# Fitting a minibinder to a charged and aromatic surface

The target, a bacterial ABC-three component systems C-terminal domain-containing protein, presents a mostly helical site where acids and bases lie among aromatic rings. A binder must cover nonpolar surface while compensating any charges it strips of water. All structures and binding effects described here come from computation, not measurement.

Target sequence: MLKKTNQNNANISGSKNKIIGGDDNSQTNNYLGSNGKLSSLFEKLKGSVDNSEEIEKISNNLKRYTTRRDTIGLEQKLINADKSYLYEDFAWLKQEFHKKLVYYQNYEPAQEIFAFILAIVLEKYINLIKPMLREGIAEREILATISNDVVKPILDLIESEGCDDIIGLSSTEIQGMFHYLTGNCHINWKV

Starting binder, 64 residues: MSYEEFVEKFFEILEKKLGIYDEDMFKLAKRGEKYIKWLKDQIYMLERSGNKELAEELKKLMES

Structure prediction before any mutation:
């Protein structure tokens, strides 16, 4: 049976740790699954929150995604792509992520979690979505690809590592990251 | 006060107290009252994050 929920105690079927280690070549799978890095960051975050271990400085790793480089913003980028009808939904999704960013960014482990996932989102845009946009692939297929090949793999990663996700990074927030990067310069819908 | 004045005050308070606001939320809120639930969601998040005095100030603004 595949585990599909976050866990913060031992309500797992017998041999939980052995389920992963006993069913395949787990060393190879660990390379593909970030080798537990994300789960370790979530554990550190819970500790930092519980102990009020806040910092004021935003790391360079996160700043590369949160620094606004483009003054035209999300709405104008969508207008330029003849997609202004998507603006309200995309702005809402962006706002849901932005609330989590603002809430947690003063905890160092959260900065690393955000930077790690934003890097994945941007990589998938550059290598998958941007070429599709350049080829004129239909909007329906672009949106489906974002859902299936950007958002879902990230959610699966969080689940498969057993992350104690106190931030609450659902599909809403992961989609919001994509649109956040659109507003900040990294992502463009007209290529 | 008018809805437009309310929205401008709401986001002015957010920027002064937190130093941050969501540009797209501001632009959409200015376009009509149908977006007022986005402002209510912001107040809720402030309460949950421990910014209870700010949340109460914004609630009072909304009720005026």
């Amino acid at each position: 049976m595949l585990k599909k929920t976050n866990q913060n105690n031992a309500n797992i079927s017998g041999s939980k740790n052995k389920i992963i280690g006993g069913d395949d070549n787990s060393q190879t799978n660990n390379y593909l699954g970030s080798n537990g890095k994300l789960s370790s960051l979530f554990e550190k975050l819970k500790g930092s929150v519980d102990n009020s271990e806040e910092i004021e400085k935003i790391s360079n790793n996160l700043k590369r995604y949160t620094t606004r480089r483009d003054t035209i913003g999300l709405e104008q980028k969508l207008i330029n792509a003849d997609k202004s009808y998507l603006y309200e939904d995309f702005a809402w999704l962006k706002q849901e992520f932005h609330k989590k960013l603002v809430y947690y960014q003063n905890y160092e482990p959260a900065q690393e979690i955000f930077a790690f996932i934003l890097a994945i989102v941007l990589e998938k845009y550059i290598n998958l979505i941007k070429p599709m946009l350049r080829e004129g692939i239909a909007e329906r297929e672009i949106l489906a690809t974002i859902s299936n090949d950007v958002v879902k793999p990230i959610l699966d990663l969080i689940e498969s590592e057993g992350c104690d996700d106190i931030i609450g990074l659902s599909s809403t927030e992961i989609q919001g990251m994509f649109h956040y990067l659109t507003g900040n310069c990294h992502i463009n819908w007209k290529v | 006060m008018s809805y437009e004045e309310f929205v401008e005050k709401f986001f002015e308070i957010l920027e002064k107290k937190l130093g941050i606001y969501d540009e797209d939320m501001f632009k959409l809120a200015k376009r009509g009252e149908k977006y007022i639930k986005w402002l209510k969601d912001q107040i809720y998040m402030l309460e949950r994050s421990g910014n209870k005095e700010l949340a109460e100030e914004l609630k009072k603004l909304m009720e005026s």

Each round edits the current lead, the best design so far, and is judged against it. Residues are the binder's unless marked as the target's.

## The loops and helix faces

Q: Does p.Ile20Asn + p.Tyr35Lys weaken binding?

A: No, it strengthens predicted binding and becomes the current lead. Loop residue 20 loses a faint contact with target His98 and Val102, and loop residue 35 gives up its hydrogen bond and packing with target Glu88. Elsewhere, Lys37 gains a salt bridge to target Glu96. Neither new side chain finds a steady partner, so their contacts do not explain the gain.

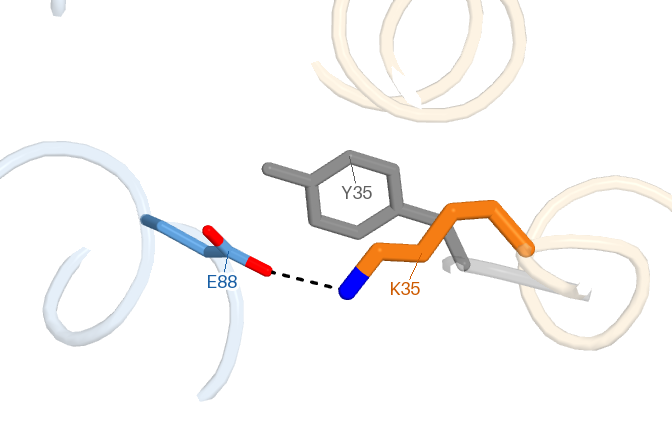
The p.Tyr35Lys edit beside target Glu88, with the old side chain gray, the new one orange and the target blue. The close-ups each come from a single predicted structure, whose polar contacts are dashed; the discussion ignores those that don't recur across predictions.

Q: What is the effect of p.Asp24Glu + p.Met25Arg + p.Arg31Trp + p.Tyr44Arg?

A: Negative, and strongly so in the prediction. In the current lead, Asp24 bonds to target Tyr87 and Lys94, Met25 meets target Gln95, Arg31 pairs with target Glu75, and Tyr44 rests on target Lys99 and Tyr103. The variant cannot be placed reliably, and no single edit can be blamed.

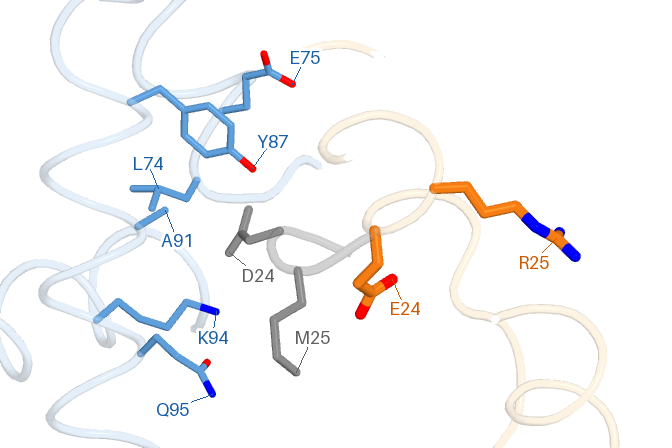
The p.Asp24Glu + p.Met25Arg edits, overlaid near target Tyr87, Lys94 and Gln95.

Q: Keep, cut or indifferent on p.Asp41Lys + p.Arg48Ile?

A: Cut; predicted binding worsens, and the pose is uncertain. On helix 3, Asp41 pairs with target Lys99, while Arg48 hydrogen-bonds to the backbone of target Tyr103. Lysine could turn the first attraction into repulsion, and isoleucine's side chain cannot donate that hydrogen bond.

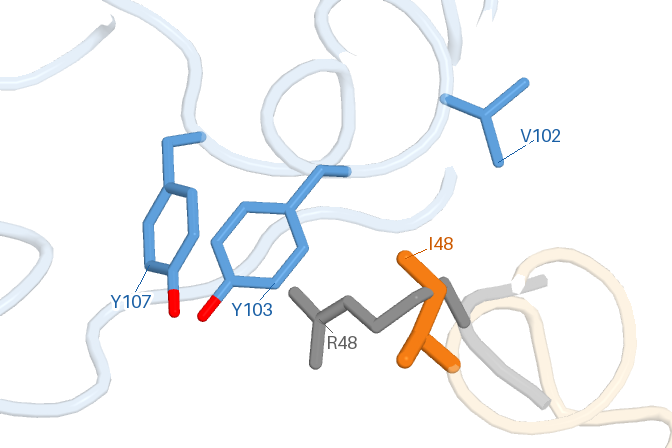
The p.Arg48Ile edit, overlaid near target Val102, Tyr103 and Tyr107.

Q: Suppose someone swaps in p.Asp24Glu + p.Arg48Ser. Is that an upgrade?

A: No, a large predicted downgrade, with no dependable pose. Glutamate keeps Asp24's charge, but its extra carbon may spoil the fit to target Tyr87 and Lys94. Serine is probably too short to replace Arg48 against target Tyr103.

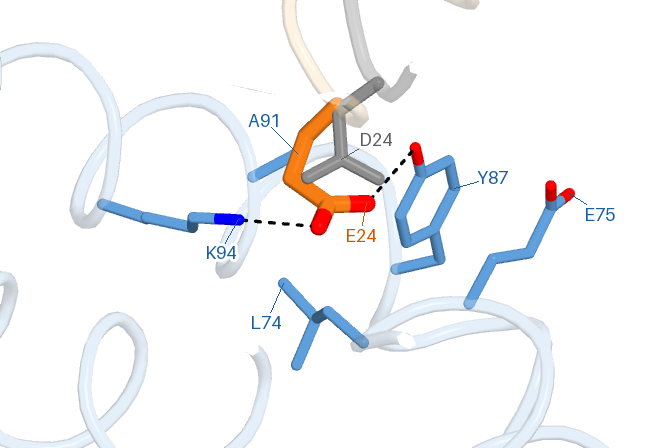
The p.Asp24Glu edit beside target Tyr87, Ala91 and Lys94.

Q: Should p.Lys35Tyr + p.Ile36Arg + p.Met45Leu + p.Ser49Asn count as a downgrade?

A: No, a predicted upgrade, and all four edits carry forward. Tyr35 recovers its hydrogen bond to target Glu88, which also gains salt bridges from Arg31 and Lys34. Leu45 exchanges methionine's contact with target His98 for target Tyr103, and Asn49 adds a hydrogen bond to target Asn106. Position 36 still has no regular partner. The credit cannot be divided.

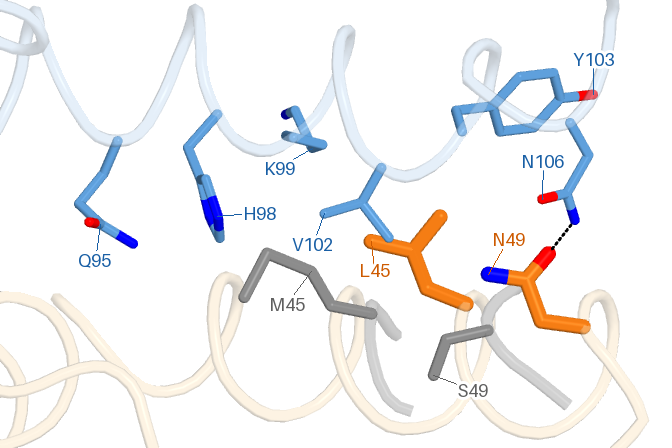
The p.Met45Leu + p.Ser49Asn edits beside target Val102, Tyr103 and Asn106.

## Side chains along helices 2 and 3

Q: Does p.Leu28Glu weaken binding?

A: Yes, severely in the prediction, leaving no trustworthy pose. Leu28, on helix 2, lies against target Glu88 and Ala91. Glutamate would probably bury a negative charge beside another while sacrificing nonpolar packing.

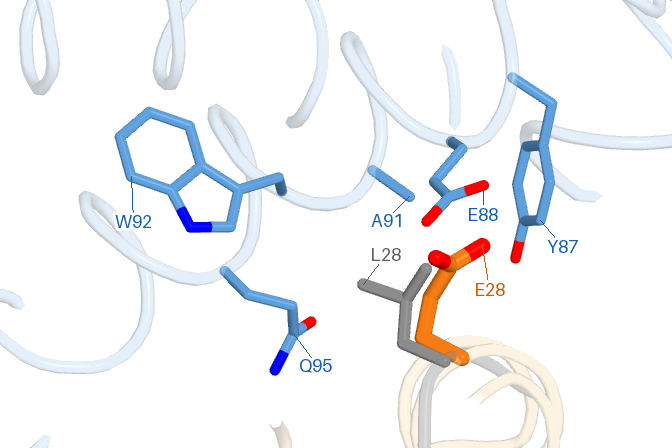
The p.Leu28Glu edit, overlaid near target Glu88, Ala91 and Trp92.

Q: What verdict describes the effect of p.Arg48Leu?

A: Negative, as computed. Leucine still touches target Tyr103 but loses arginine's hydrogen bonds to that residue's backbone and to target Tyr107. Packing alone seems a poor substitute for the polar tip.

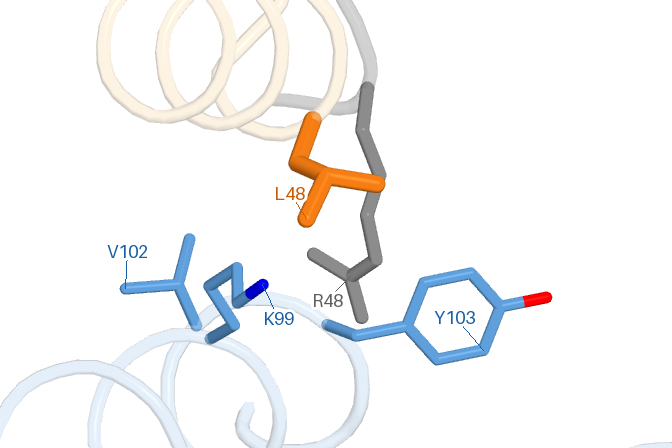
The p.Arg48Leu edit near target Lys99, Val102 and Tyr103.

Q: What is the call on p.Glu23Asn + p.Asp24Asn: keep, cut or indifferent?

A: Cut; modelled binding falls sharply, and placement is unreliable. Neutral amides cannot reproduce the salt bridges from Glu23 to target Arg68 and from Asp24 to target Lys94. This round does not separate the two losses.

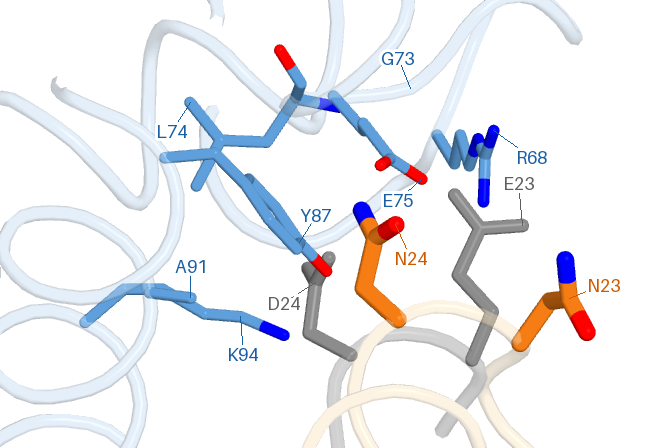
The p.Glu23Asn + p.Asp24Asn edits, overlaid near target Arg68, Tyr87 and Lys94.

Q: Would swapping in p.Trp38Ile be an upgrade?

A: Yes, a large predicted upgrade, giving a new current lead. Tryptophan presses against target Trp92 and Gln95 and hydrogen-bonds to target Glu96, whereas isoleucine only grazes the first two. However, Leu28 and Tyr35 now reach target Trp92, suggesting that less bulk lets the neighbors settle in. Asn49 loses its bond to target Asn106.

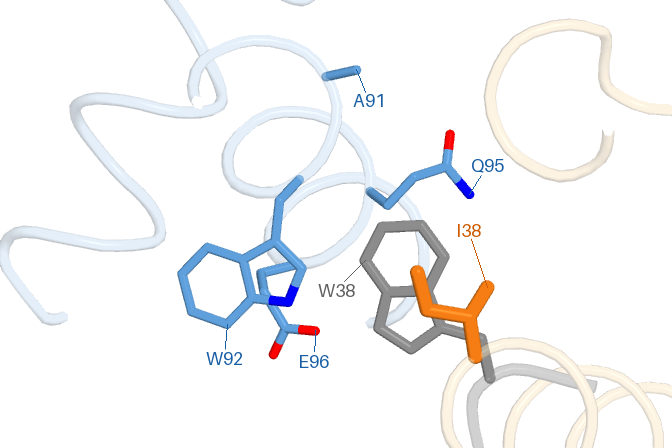
The p.Trp38Ile edit beside target Trp92, Gln95 and Glu96.

Q: Is p.Glu23Ile + p.Asp24Tyr a downgrade from the current lead?

A: Yes, a steep predicted downgrade, without a credible pose. The acids that pair with target Arg68 and Lys94 both disappear, and tyrosine may be too large for Asp24's place beside target Tyr87.

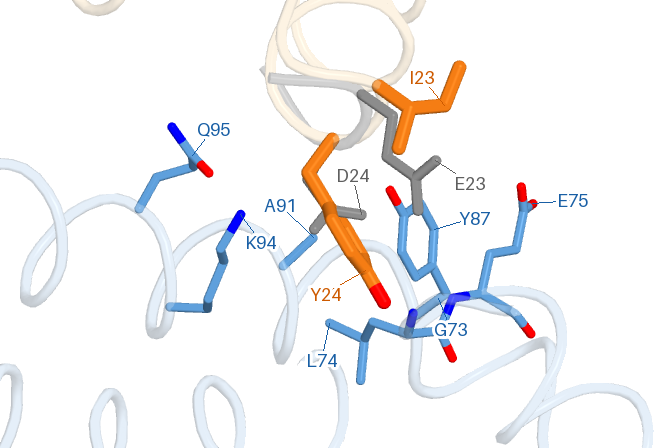
The p.Glu23Ile + p.Asp24Tyr edits, overlaid near target Leu74, Tyr87 and Lys94.

## The salt bridges and their neighbors

Q: Does p.Asp22Glu + p.Lys27Ser + p.Ile38Tyr + p.Asp41Leu weaken binding?

A: Yes, predicted binding is much weaker. Glu22 keeps the salt bridge to target Lys94, but Ser27 loses one to target Glu75 and Leu41 loses one to target Lys99. Tyr38 adds hydrogen bonds to target Trp92 and Glu96. The lost charge pairs, renewed bulk at 38, or both may outweigh those additions.

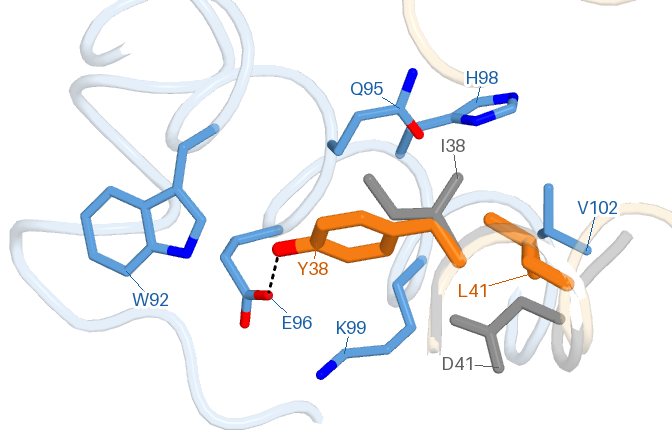
The p.Ile38Tyr + p.Asp41Leu edits near target Trp92, Glu96 and Lys99.

Q: How does p.Glu23Gln + p.Met25Tyr + p.Asp41Phe + p.Tyr44Met affect binding?

A: Negatively, by a wide computed margin. Tyr25 and Phe41 add packing around target His98, and Met44 adds contact with target Val102. Yet positions 23, 31 and 41 lose their salt bridges to target Arg68, Glu75 and Lys99, respectively. The extra packing apparently fails to compensate.

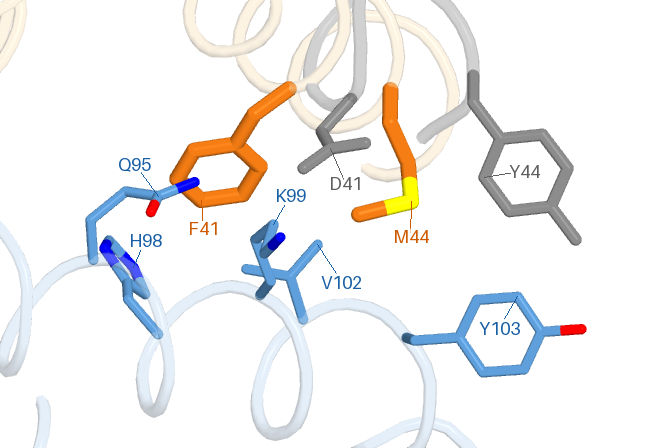
The p.Asp41Phe + p.Tyr44Met edits beside target His98, Lys99 and Tyr103.

Q: Keep, cut or indifferent on p.Glu23Gln alone?

A: Indifferent; predicted binding is about flat, and the current lead stays. Glutamine gives up the salt bridge to target Arg68 and merely brushes target Tyr87. That bridge looks dispensable, which points toward Asp24 as the costlier loss in the earlier paired edits.

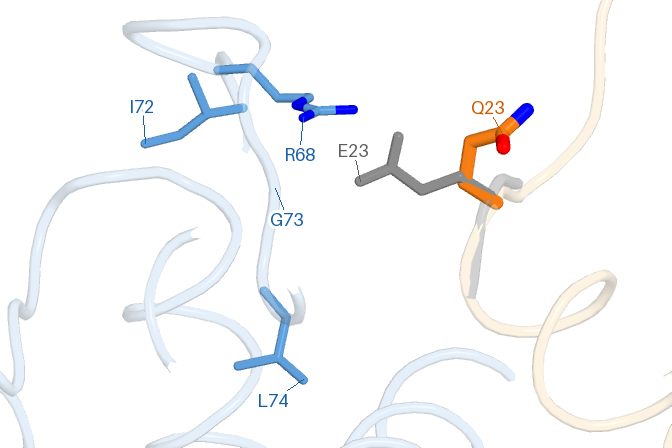
The p.Glu23Gln edit beside target Arg68, Ile72 and Leu74.

## The two ends of the interface

Q: Suppose p.Met25Phe + p.Leu45Trp goes in. Is that an upgrade?

A: No, a modelled downgrade. Phe25 makes fuller contact with target Gln95, but Trp45 loses leucine's contact with target Val102. The binder shifts, perhaps to accommodate the rings, and Tyr35 leaves target Trp92 while Lys34 parts from target Glu88.

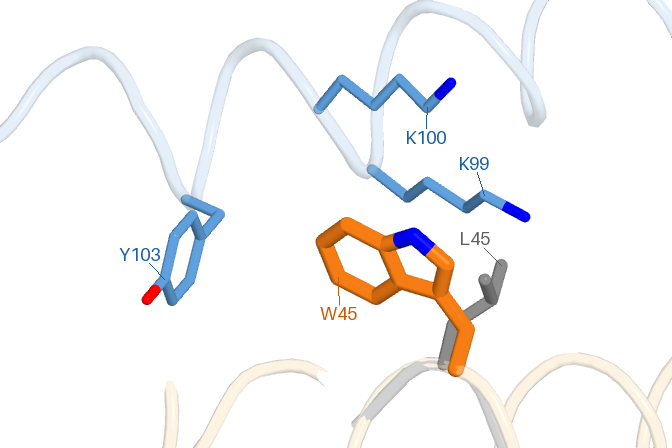
The p.Leu45Trp edit near target Lys99, Lys100 and Tyr103.

Q: Should p.Leu45Val be considered a downgrade?

A: No, essentially a lateral move in predicted binding, so leucine stays. Valine keeps contact with target Val102 but not target Lys99 or Tyr103. Arg48 gains a salt bridge to target Glu54 and packing against target Tyr107, possibly offsetting the loss.

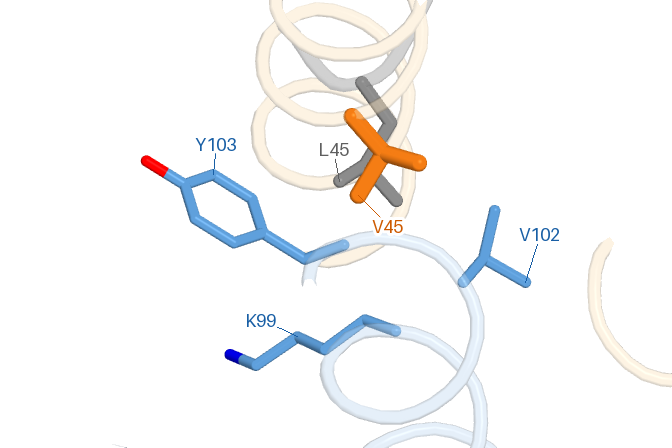
The p.Leu45Val edit beside target Lys99, Val102 and Tyr103.

Q: Does p.Tyr44Val + p.Asn49Phe weaken binding?

A: No, it strengthens computed binding, and both edits join the current lead. Val44 largely withdraws from target Tyr103, while Phe49 rests on target Val102, which asparagine only skims. Arg48 trades its hydrogen bond to target Tyr107 for packing and pairs with target Glu54. The nonpolar match at 49 plausibly helps, but neither edit is tested alone.

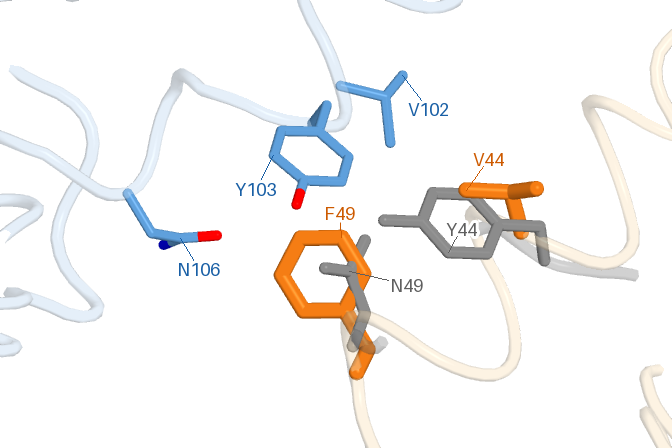
The p.Tyr44Val + p.Asn49Phe edits beside target Val102, Tyr103 and Asn106.

Q: What is the effect of p.Glu23Val + p.Lys27Trp?

A: Negative, with a large predicted loss. Val23 drops the salt bridge to target Arg68. Trp27 lies against target Tyr87 and Glu88 but forfeits lysine's pairing with target Glu75. Since position 23 tolerates glutamine, losing Lys27 is the likelier cause, though valine may contribute.

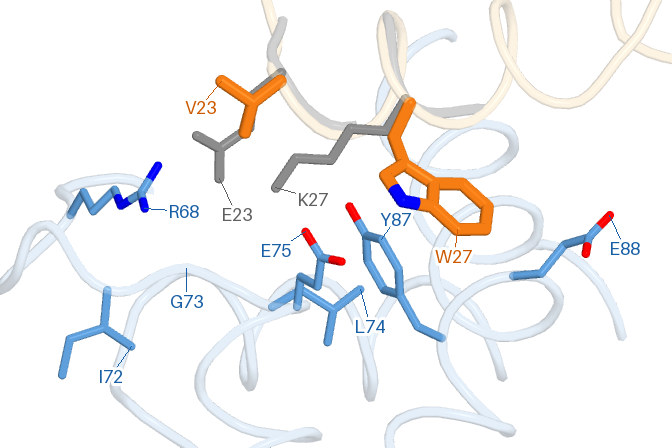
The p.Glu23Val + p.Lys27Trp edits beside target Arg68, Glu75 and Tyr87.

## The whole interface

The best design comes from round 16 and is predicted to bind far better than the start. It carries p.Ile20Asn + p.Ile36Arg + p.Trp38Ile + p.Tyr44Val + p.Met45Leu + p.Ser49Phe, with Tyr35 restored.

Final sequence: MSYEEFVEKFFEILEKKLGNYDEDMFKLAKRGEKYRKILKDQIVLLERFGNKELAEELKKLMES

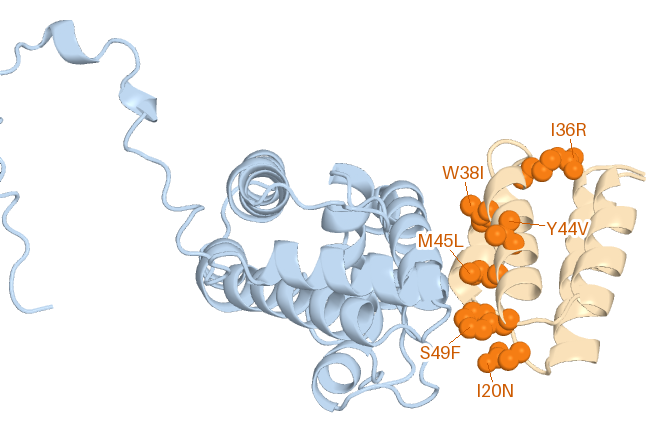
The final complex, with the target pale blue, the binder pale orange and side chains that differ from the start as orange spheres.

The predictions favor matched charges around a nonpolar center. On helix 2, that means a short acid at 24 for target Tyr87 and Lys94, bases at 27 and 31 for target Glu75 and Glu88, and leucine at 28 against target Ala91 and Trp92. On helix 3, they favor compact isoleucine at 38, an acid at 41 facing target Lys99, leucine or valine at 45, arginine at 48 for the backbone of target Tyr103, and possibly phenylalanine at 49 over target Val102.

They disfavor an acid at 28 and removing Arg48's polar tip. Combined edits also warn against altering Asp24, placing large rings at 38 or 45, or trading the salt bridges at 27 and 41 for extra packing.